The target is glutathione S-transferase from Perkinsus, possibly a single domain of it: MSDLVLYTFLPSNNCLRVEMTLREKGLPYERKEIDIFKGEHKTKEYLAINPRGTVPCLAHGPILIQDSVAAMQYLDMAFPNQASHRRSLGLTIIPQACLQYIYDFLQNLNTKNISFKVVFDKKSKSDLTDEAEALLKELSLWEGYLQGKEYLVEDFTLADIAVFPVVSQLRQWLGLDLEKYPNLGRWYRNMRGRPSIKDHPYFTCDEKIDEIFGTVAEKRLVFRD

The starting design is a 63-residue minibinder: MEIRAEKLRFRVKGKEVRATVVSFKHDGEENFEALVYVEGLHYAIPVRSPESGEREAKEYLSQ

A model of the two together, with the target as the first chain:
């Protein structure tokens, strides 16, 4: 049996990223929910496990990995062939192309994700006009990266897992309409259909999402014309 | 499979860097593969071996 434990918070896109990786690799793991809204990430009990008090936190025996992309890289390196018919998700077979998209995502798209500003910083629509424009321009680049390809590197890799939770959050929380981005739209539907994703509570657990947003429909208006 | 973790300290552009090299030796393999986790960096730097990890991490961070 695997000795993997994922400390997670269901609404978190970072936590989803690690859980997608575990599920795609077919790795058995113990899932431990840490409710950020109840302050469980700051209790003495959790801080004894992860002194930074953050989620996700991936534990593999005595090894703790606290960052989502770092955890994905760990899992890909440690378990490249967990099942005889599974592909490596990128770092051991096509590492440069996969890493290039991950770094581009971290530097350019992830930094332009305005969901946090809307929900937690309570920014008004007029405060976000420039930020929303920059985000939509960035998404046009990612639309182009997917031209003629099913996935970012052509085959499914960690790069797709890195990016998907942010695009999903923009669509579900802020009402991003992907009709302007047909390649991203196709890619998003393909990702949502994957066994690691399609039945995940992130997409079916409305109670937790409502706790974060109050009214999801109201927040979705950010991207309406 | 054998996994090792080794702490590193080195300097880049006059600044001290703390890192951990996590090394993986899979069954039937002679050599370790490695990831370098740098304190403050939100992803790992893949390196060719545990022995080259510090040098490769320095090169990466100097860019």
């Amino acid at each position: 049996m695997s000795d993997l434990v994922l400390y997670t918070f269901l609404p978190s896109n970072n936590c989803l990223r690690v859980e997608m990786t575990l599920r795609e690799k077919g790795l058995p793991y113990e899932r431990k929910e840490i409710d950020i809204f109840k302050g469980e990430h700051k209790t003495k009990e959790y801080l004894a496990i992860n002194p930074r008090g953050t989620v996700p936190c991936l534990a593999h025996g005595p090894i703790l990995i606290q960052d989502s992309v770092a955890a994905m890289q760990y899992l890909d390196m440690a378990f490249p062939n967990q099942a005889s018919h599974r592909r490596s998700l990128g770092l051991t077979i096509i590492p440069q192309a996969c890493l290039q998209y991950i770094y581009d995502f971290l530097q350019n798209l992830n930094t332009k994700n305005i969901s946090f500003k809307v929900v937690f910083d309570k920014k008004s629509k007029s405060d976000l006009t420039d930020e929303a424009e920059a985000l939509l321009k960035e998404l046009s680049l990612w639309e182009g990266y997917l031209q003629g390809k099913e996935y970012l590197v052509e085959d499914f890799t960690l790069a797709d897992i890195a990016v998907f939770p942010v695009v999903s959050q923009l669509r579900q929380w802020l009402g991003l309409d992907l009709e302007k981005y047909p390649n991203l739209g196709r890619w998003y539907r393909n990702m949502r259909g994957r066994p690691s994703i399609k039945d995940h509570p992130y997409f079916t657990c409305d109670e937790k999402i409502d706790e974060i947003f109050g009214t999801v429909a109201e927040k979705r208006l950010v991207f309406r014309d | 499979m054998e996994i090792r973790a080794e702490k590193l300290r080195f300097r880049v552009k006059g600044k001290e860097v703390r890192a951990t090299v996590v090394s993986f030796k899979h069954d039937g393999e002679e050599n370790f593969e490695a990831l370098v986790y740098v304190e403050g960096l939100h992803y790992a730097i893949p390196v060719r071996s545990p022995e080259s990890g510090e040098r490769e991490a320095k090169e990466y961070l100097s860019q």

The site combines a helical face of the target (A70, Q73, Y74, M77, A78) with strand residues H60, I63 and I65. Nearby are R52 and D67 in loops, and Y103 and L106 on another helical stretch. The binder covers this largely nonpolar surface with three strands and adjoining loops. All structures and binding changes described here are computed predictions, not experimental observations.

What happens when the binder takes three loop mutations together, M1V, H26L and E39Y?

Result: The predicted effect is negative. Binder H26 hydrogen-bonds to the backbone of target M77, which leucine's side chain cannot do. Positions 1 and 26 both give up target A78 and rest on P80, while Y39 leans on target R52. The lost bond may matter, but the three effects cannot be separated.

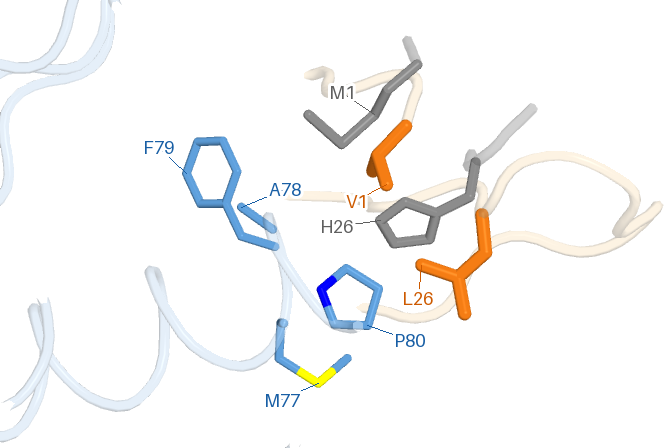
H26L and M1V near target M77, A78 and P80, with old side chains gray, new ones orange and target residues blue. Here and below, any dashes link polar atoms that lie close in one sampled model; the text counts only contacts that most of the models share.

How does A44E, which puts an acid in a binder loop, compare with the start?

Result: It is predicted to bind far more weakly. The backbone of A44 hydrogen-bonds to target Q73, and with glutamate no reliable binding arrangement emerges. A backbone held so close to the target probably leaves little room for a long, charged side chain.

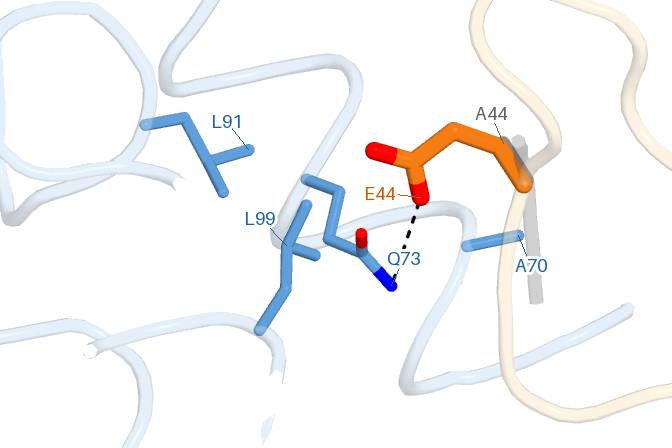
A44E beside target A70, Q73 and L99.

What about Y37L, on the binder's third strand?

Result: The predicted effect is positive, and this becomes the best design so far. Tyrosine lies against target I65 and A70 and hydrogen-bonds to the A70 backbone. Leucine only grazes these residues and L64, but binder A44 now settles against A70. Removing the ring may let the neighboring loop sit more comfortably, outweighing the lost bond.

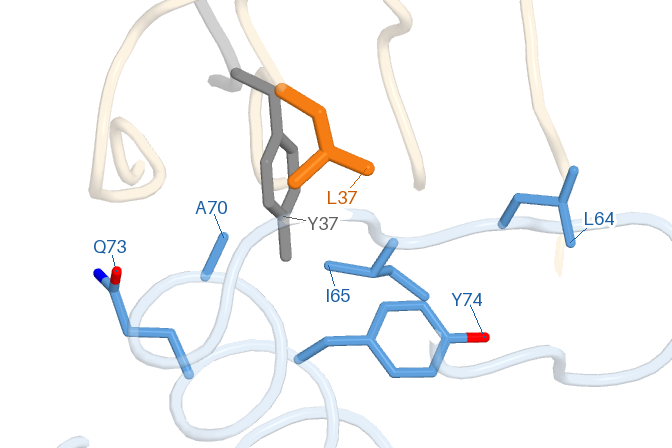
Y37L among target L64, I65, A70 and Y74.

With L37 carried forward, what does the loop mutation A44Y do?

Result: It is predicted to be very harmful. Alanine nestles against target A70 and Q73 while keeping its backbone bond to Q73. The tyrosine variant cannot be placed on the target with confidence, which suggests that a space suited to a methyl group cannot take a ring.

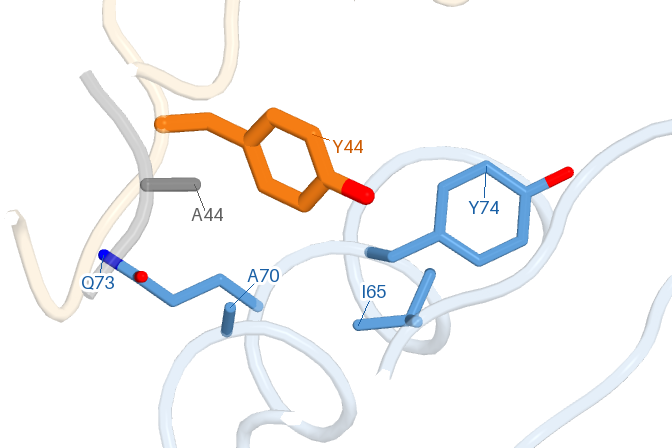
A44Y with target I65, A70, Q73 and Y74.

Suppose F24P on the second strand, A34I on the third and Y43F in a loop come together?

Result: The predicted effect is strongly negative, and the complex becomes uncertain. Beforehand, F24 covers target Y74, M77 and A78, A34 skims M77, and Y43 meets target V69, Y103 and L106. Proline lacks the backbone NH used in strand pairing, making it a reasonable suspect, though it is not tested alone.

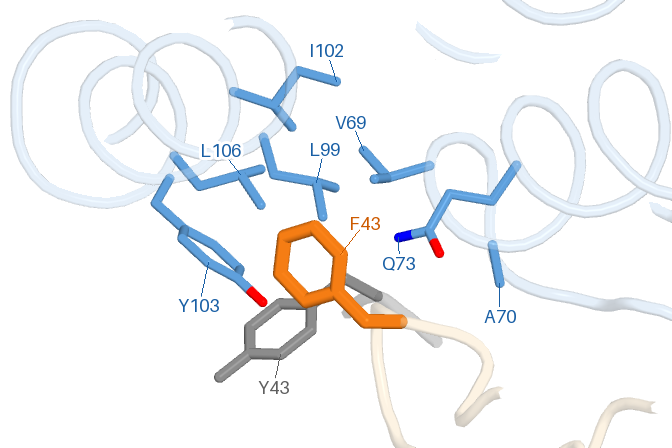
Y43F near target V69, Y103 and L106.

What follows from I3E, which places a charge on the first strand?

Result: This variant is predicted to bind much more tightly and is now the best design so far. Isoleucine contacts only target I63. Glutamate keeps that contact, extends to P62 and H60, and hydrogen-bonds to H60, so its longer reach plausibly helps. Elsewhere, binder L37 closes onto target I65, V22 leaves target Y74, and H26 moves its hydrogen bond from the backbone of target M77 to that of A78.

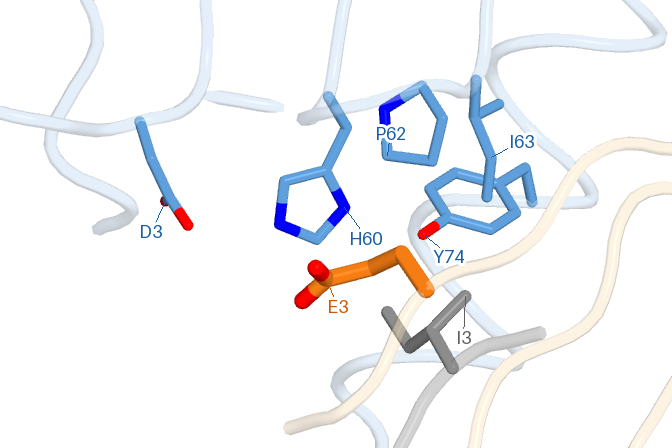
I3E beside target H60, P62 and I63.

With E3 and L37 in place, how does S23W on the second strand fare?

Result: Binding is predicted to be much weaker. Serine only brushes target I63, and tryptophan finds no lasting partner. Binder E3 loses its packing against target P62 and I63, while V22 regains target Y74 and H26 bonds to the M77 backbone again. The bulky ring seems to act indirectly, perhaps by changing how the sheet sits.

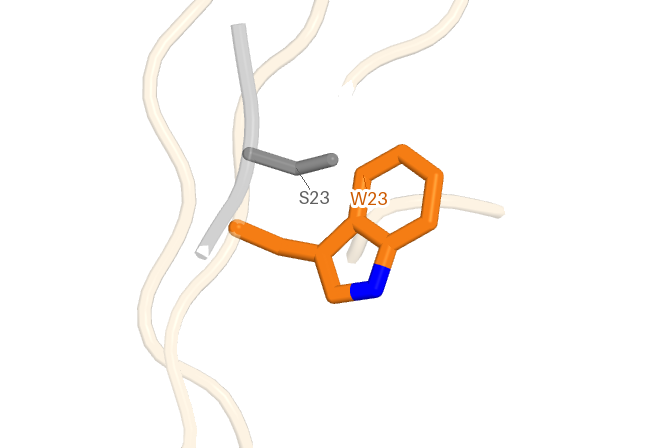
S23W, with no target residue near enough to be drawn.

What is the effect of L37F on the third strand?

Result: The mutation is predicted to be very harmful. Phenylalanine keeps leucine's contact with target I65 and adds A70, but binder E3 loses its hydrogen bond to target H60. As with tyrosine, an aromatic ring here may gain local contact at the expense of the overall fit.

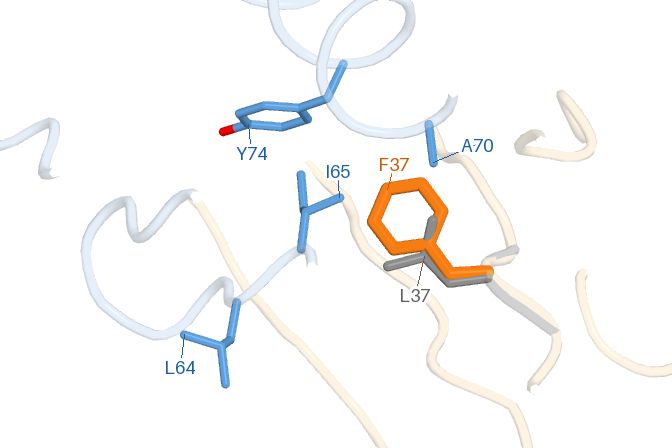
L37F among target I65, A70 and Y74.

How do the strand mutations E3T and V22M perform alongside A44Y?

Result: Their predicted effect is strongly negative. T3 still touches target H60, P62 and I63 but makes no hydrogen bond, and M22 spreads from I63 to I65 and Y74. Y44 lies on target Q73 and M77, giving up alanine's A70 contact and backbone bond to Q73. Its earlier showing makes A44Y a likely contributor, although the other mutations may also have a cost.

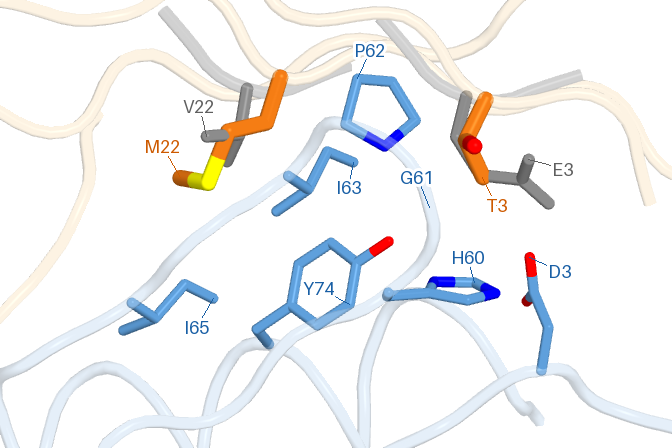
E3T and V22M near target H60, P62, I63, I65 and Y74.

And what of E3D and A5G on the first strand, with V22T on the second?

Result: Much weaker binding is predicted, with no dependable placement of the binder. All three original residues rest on target I63. Aspartate shortens the reach toward H60, glycine removes a methyl group and loosens the strand, and threonine adds polarity to a nonpolar contact. Any of these could contribute.

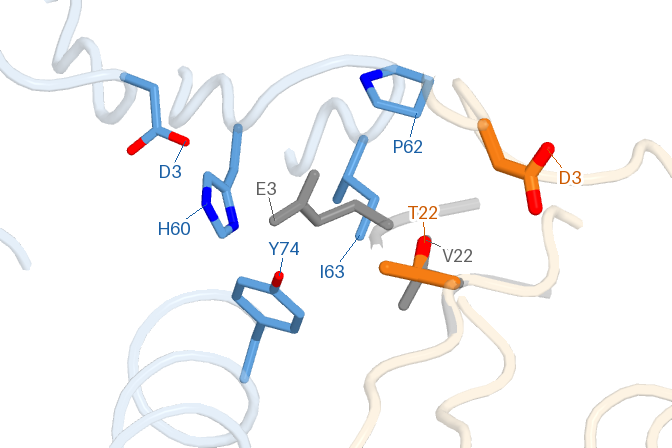
E3D and V22T, overlaid on the earlier design's pose, near target H60, I63 and Y74.

What does H42Y, exchanging one ring for another in a binder loop, do?

Result: The predicted effect is strongly negative. Histidine hydrogen-bonds to target D67, and the tyrosine variant yields no convincing complex. Tyrosine can donate a hydrogen bond too, but its hydroxyl lies farther from the backbone, so it probably cannot meet D67 with the same geometry.

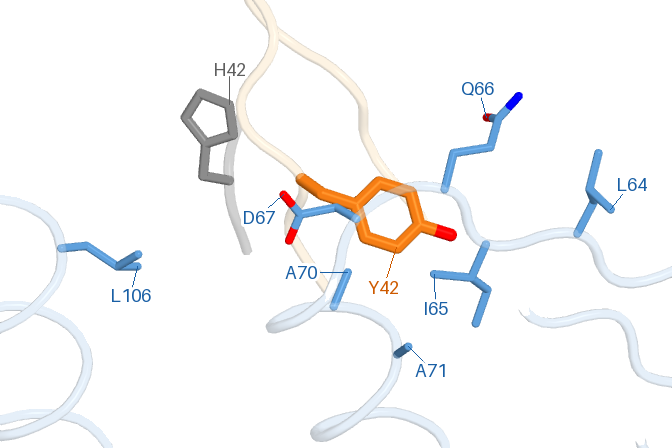
H42Y, overlaid on the earlier design's pose, near target I65, Q66 and D67.

How about A44S, which adds just a hydroxyl to that loop?

Result: It is predicted to bind far more weakly. Serine retains the contact with target A70 and the backbone bond to Q73, and even adds another hydrogen bond to Q73. These contacts do not explain the loss. Possibly this close-fitting spot penalizes both extra bulk and the removal of water from a polar group.

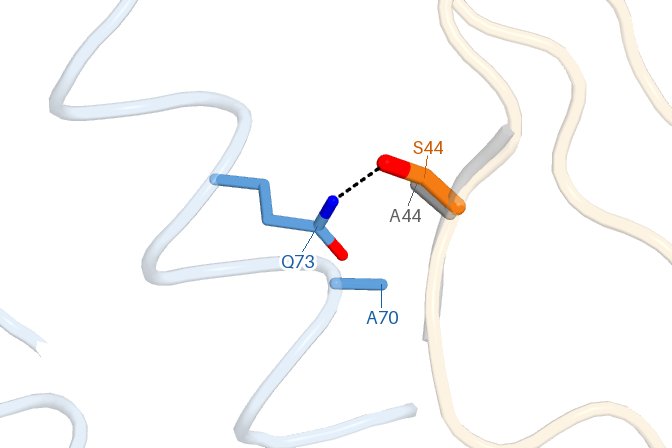
A44S beside target A70 and Q73.

Where does E3S, on the first strand, leave the design?

Result: The mutation is predicted to be harmful. Serine stays against target P62 and I63 but loses both the packing and the hydrogen bond with H60. Binder V22 regains target Y74, evidently without compensating. This supports the inference that position 3 benefits from reaching H60.

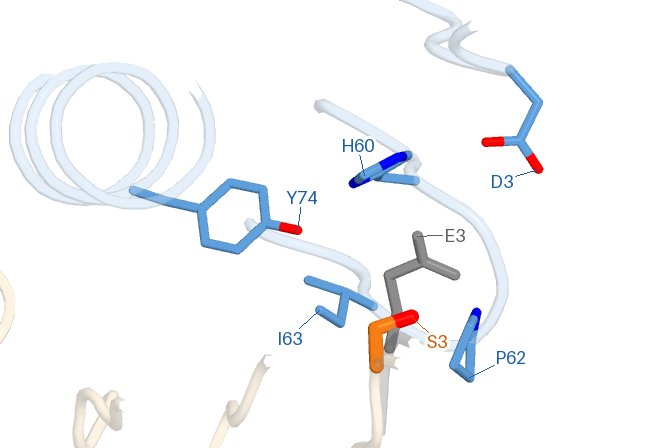
E3S near target H60, P62 and I63.

What if R4Y on the first strand joins H26I in a loop and E33V on the third strand?

Result: The combination is predicted to be very harmful, and its position on the target is unresolved. R4 and E33 have only glancing contacts beforehand, whereas H26 hydrogen-bonds to the backbone of target A78. Isoleucine's side chain cannot replace that bond, but removing two charged residues might also disturb the binder itself.

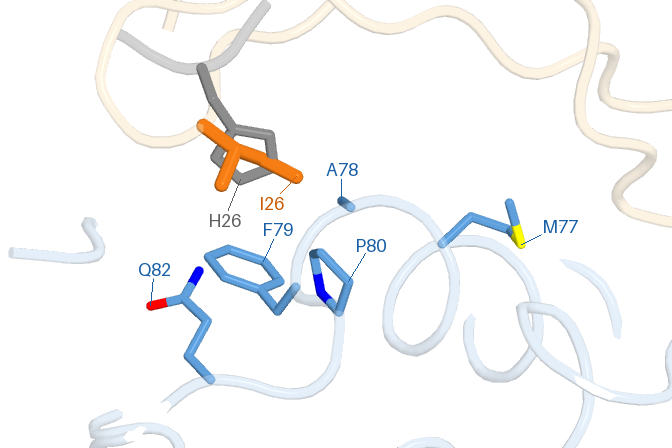
H26I beside target M77, A78, F79 and P80.

How does R4L behave when combined with the loop mutations E39I and P46A?

Result: This variant is predicted to bind much more weakly, and no trustworthy arrangement is found. Binder E39 forms a salt bridge with target R52, which an uncharged isoleucine cannot keep. R4 and P46 hardly meet the target, although proline may help shape its loop. The share due to each mutation is unknown.

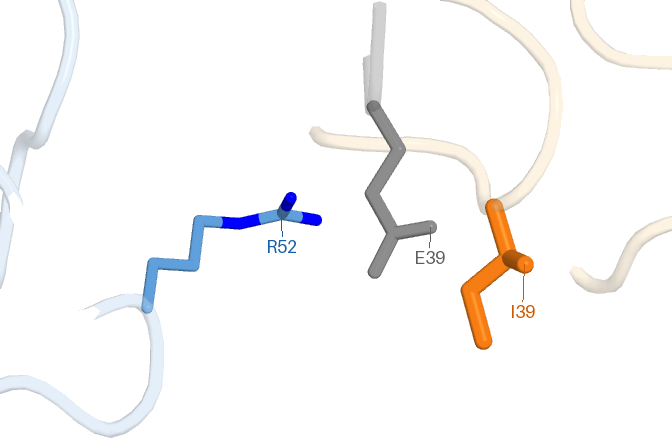
E39I, overlaid on the earlier design's pose, beside target R52.

What comes of E3L and F24V on the strands, together with Y43F in a loop?

Result: The set is predicted to be helpful, and all three mutations enter the best design so far. L3 touches target H60, P62 and I63 without glutamate's hydrogen bond, suggesting that reach may matter more than charge. V24 keeps the contacts with target Y74, M77 and A78, and F43 those with Y103 and L106. Binder V22, H26 and E33 gain packing on target Y74, M77 and A78 respectively, while M1 leaves A78. No single mutation can be given the credit.

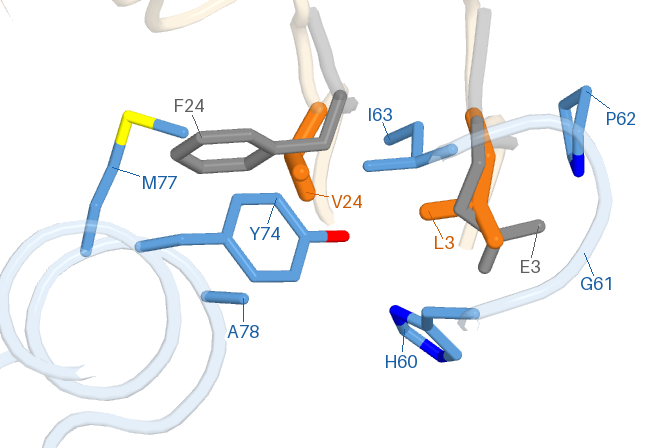
E3L and F24V with target H60, P62, I63, Y74, M77 and A78.

On this new background, what does L37F do?

Result: The predicted effect is negative. The ring extends beyond target I65 to A70 and Y74. Meanwhile, binder L3 trades target H60 and P62 for Y74, and A5 loses target I63. Once more, added bulk on the third strand appears to unsettle the first.

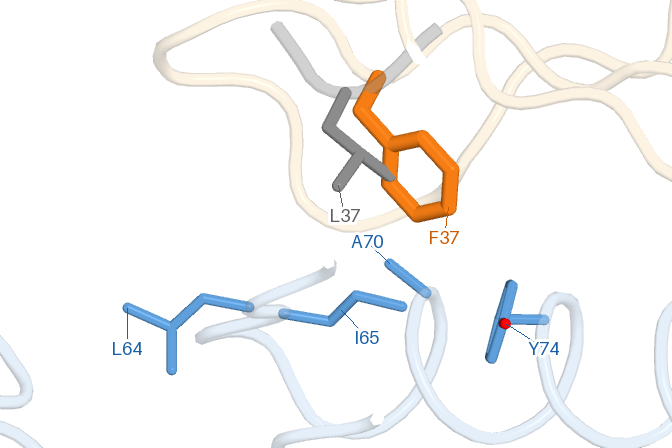
L37F beside target L64, I65, A70 and Y74.

What happens with E33I, a nonpolar replacement on the third strand?

Result: Far weaker binding is predicted. Glutamate rests on target M77, while isoleucine also meets Y74 and A78, and the whole binder shifts. V24 leaves target Y74 and M77 for H60, L3 loses target P62, and binder H26 and N31 pick up target F79 and P80. The new nonpolar contacts may draw the sheet away from a more favorable position.

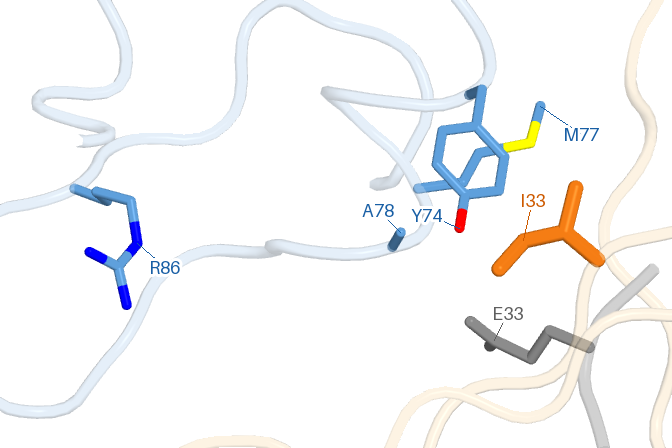
E33I near target Y74, M77 and A78.

The best design overall carries I3L, F24V, Y37L and Y43F relative to the start. It is predicted to bind much more tightly than the starting design, with a confidently modelled interface.

Its sequence is: MELRAEKLRFRVKGKEVRATVVSVKHDGEENFEALVLVEGLHFAIPVRSPESGEREAKEYLSQ

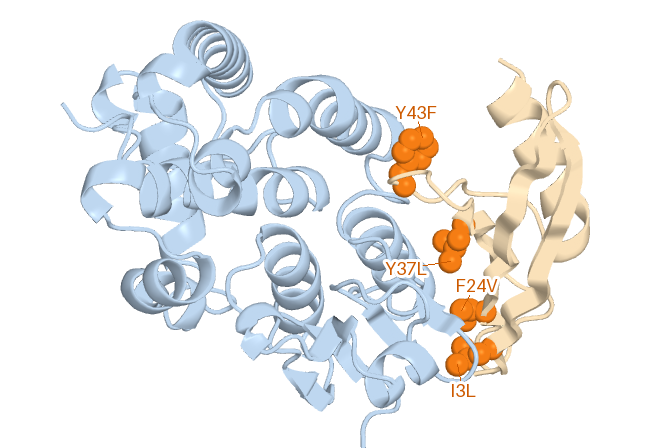
The whole final complex, with the target pale blue, the binder pale orange and side chains that differ from the start as orange spheres.

So what does this target want from a binder? The predictions favor a sheet of modest nonpolar side chains. Binder L3, A5 and V22 cover target I63, V24 and L35 cover target Y74 and M77, and L37 meets target I65. Position 3 does best with a side chain that reaches target H60, as glutamate and leucine both do, and position 37 prefers leucine to either aromatic residue tried.

In the loops, the predictions favor alanine at 44, close against target A70 and bonded through its backbone to Q73, and histidine at 42, paired with target D67. The best design also keeps an aromatic ring at 43 against target Y103 and L106, H26 bonded to the target backbone, and E39 paired with target R52, though those three positions are changed only in combinations.

The predictions argue against enlarging A44, placing tyrosine at 42 or tryptophan at 23, and replacing E33 with isoleucine. On this surface, an extra contact or hydrogen bond is no guarantee of tighter predicted binding, so each mutation is best judged by how the whole binder sits afterward.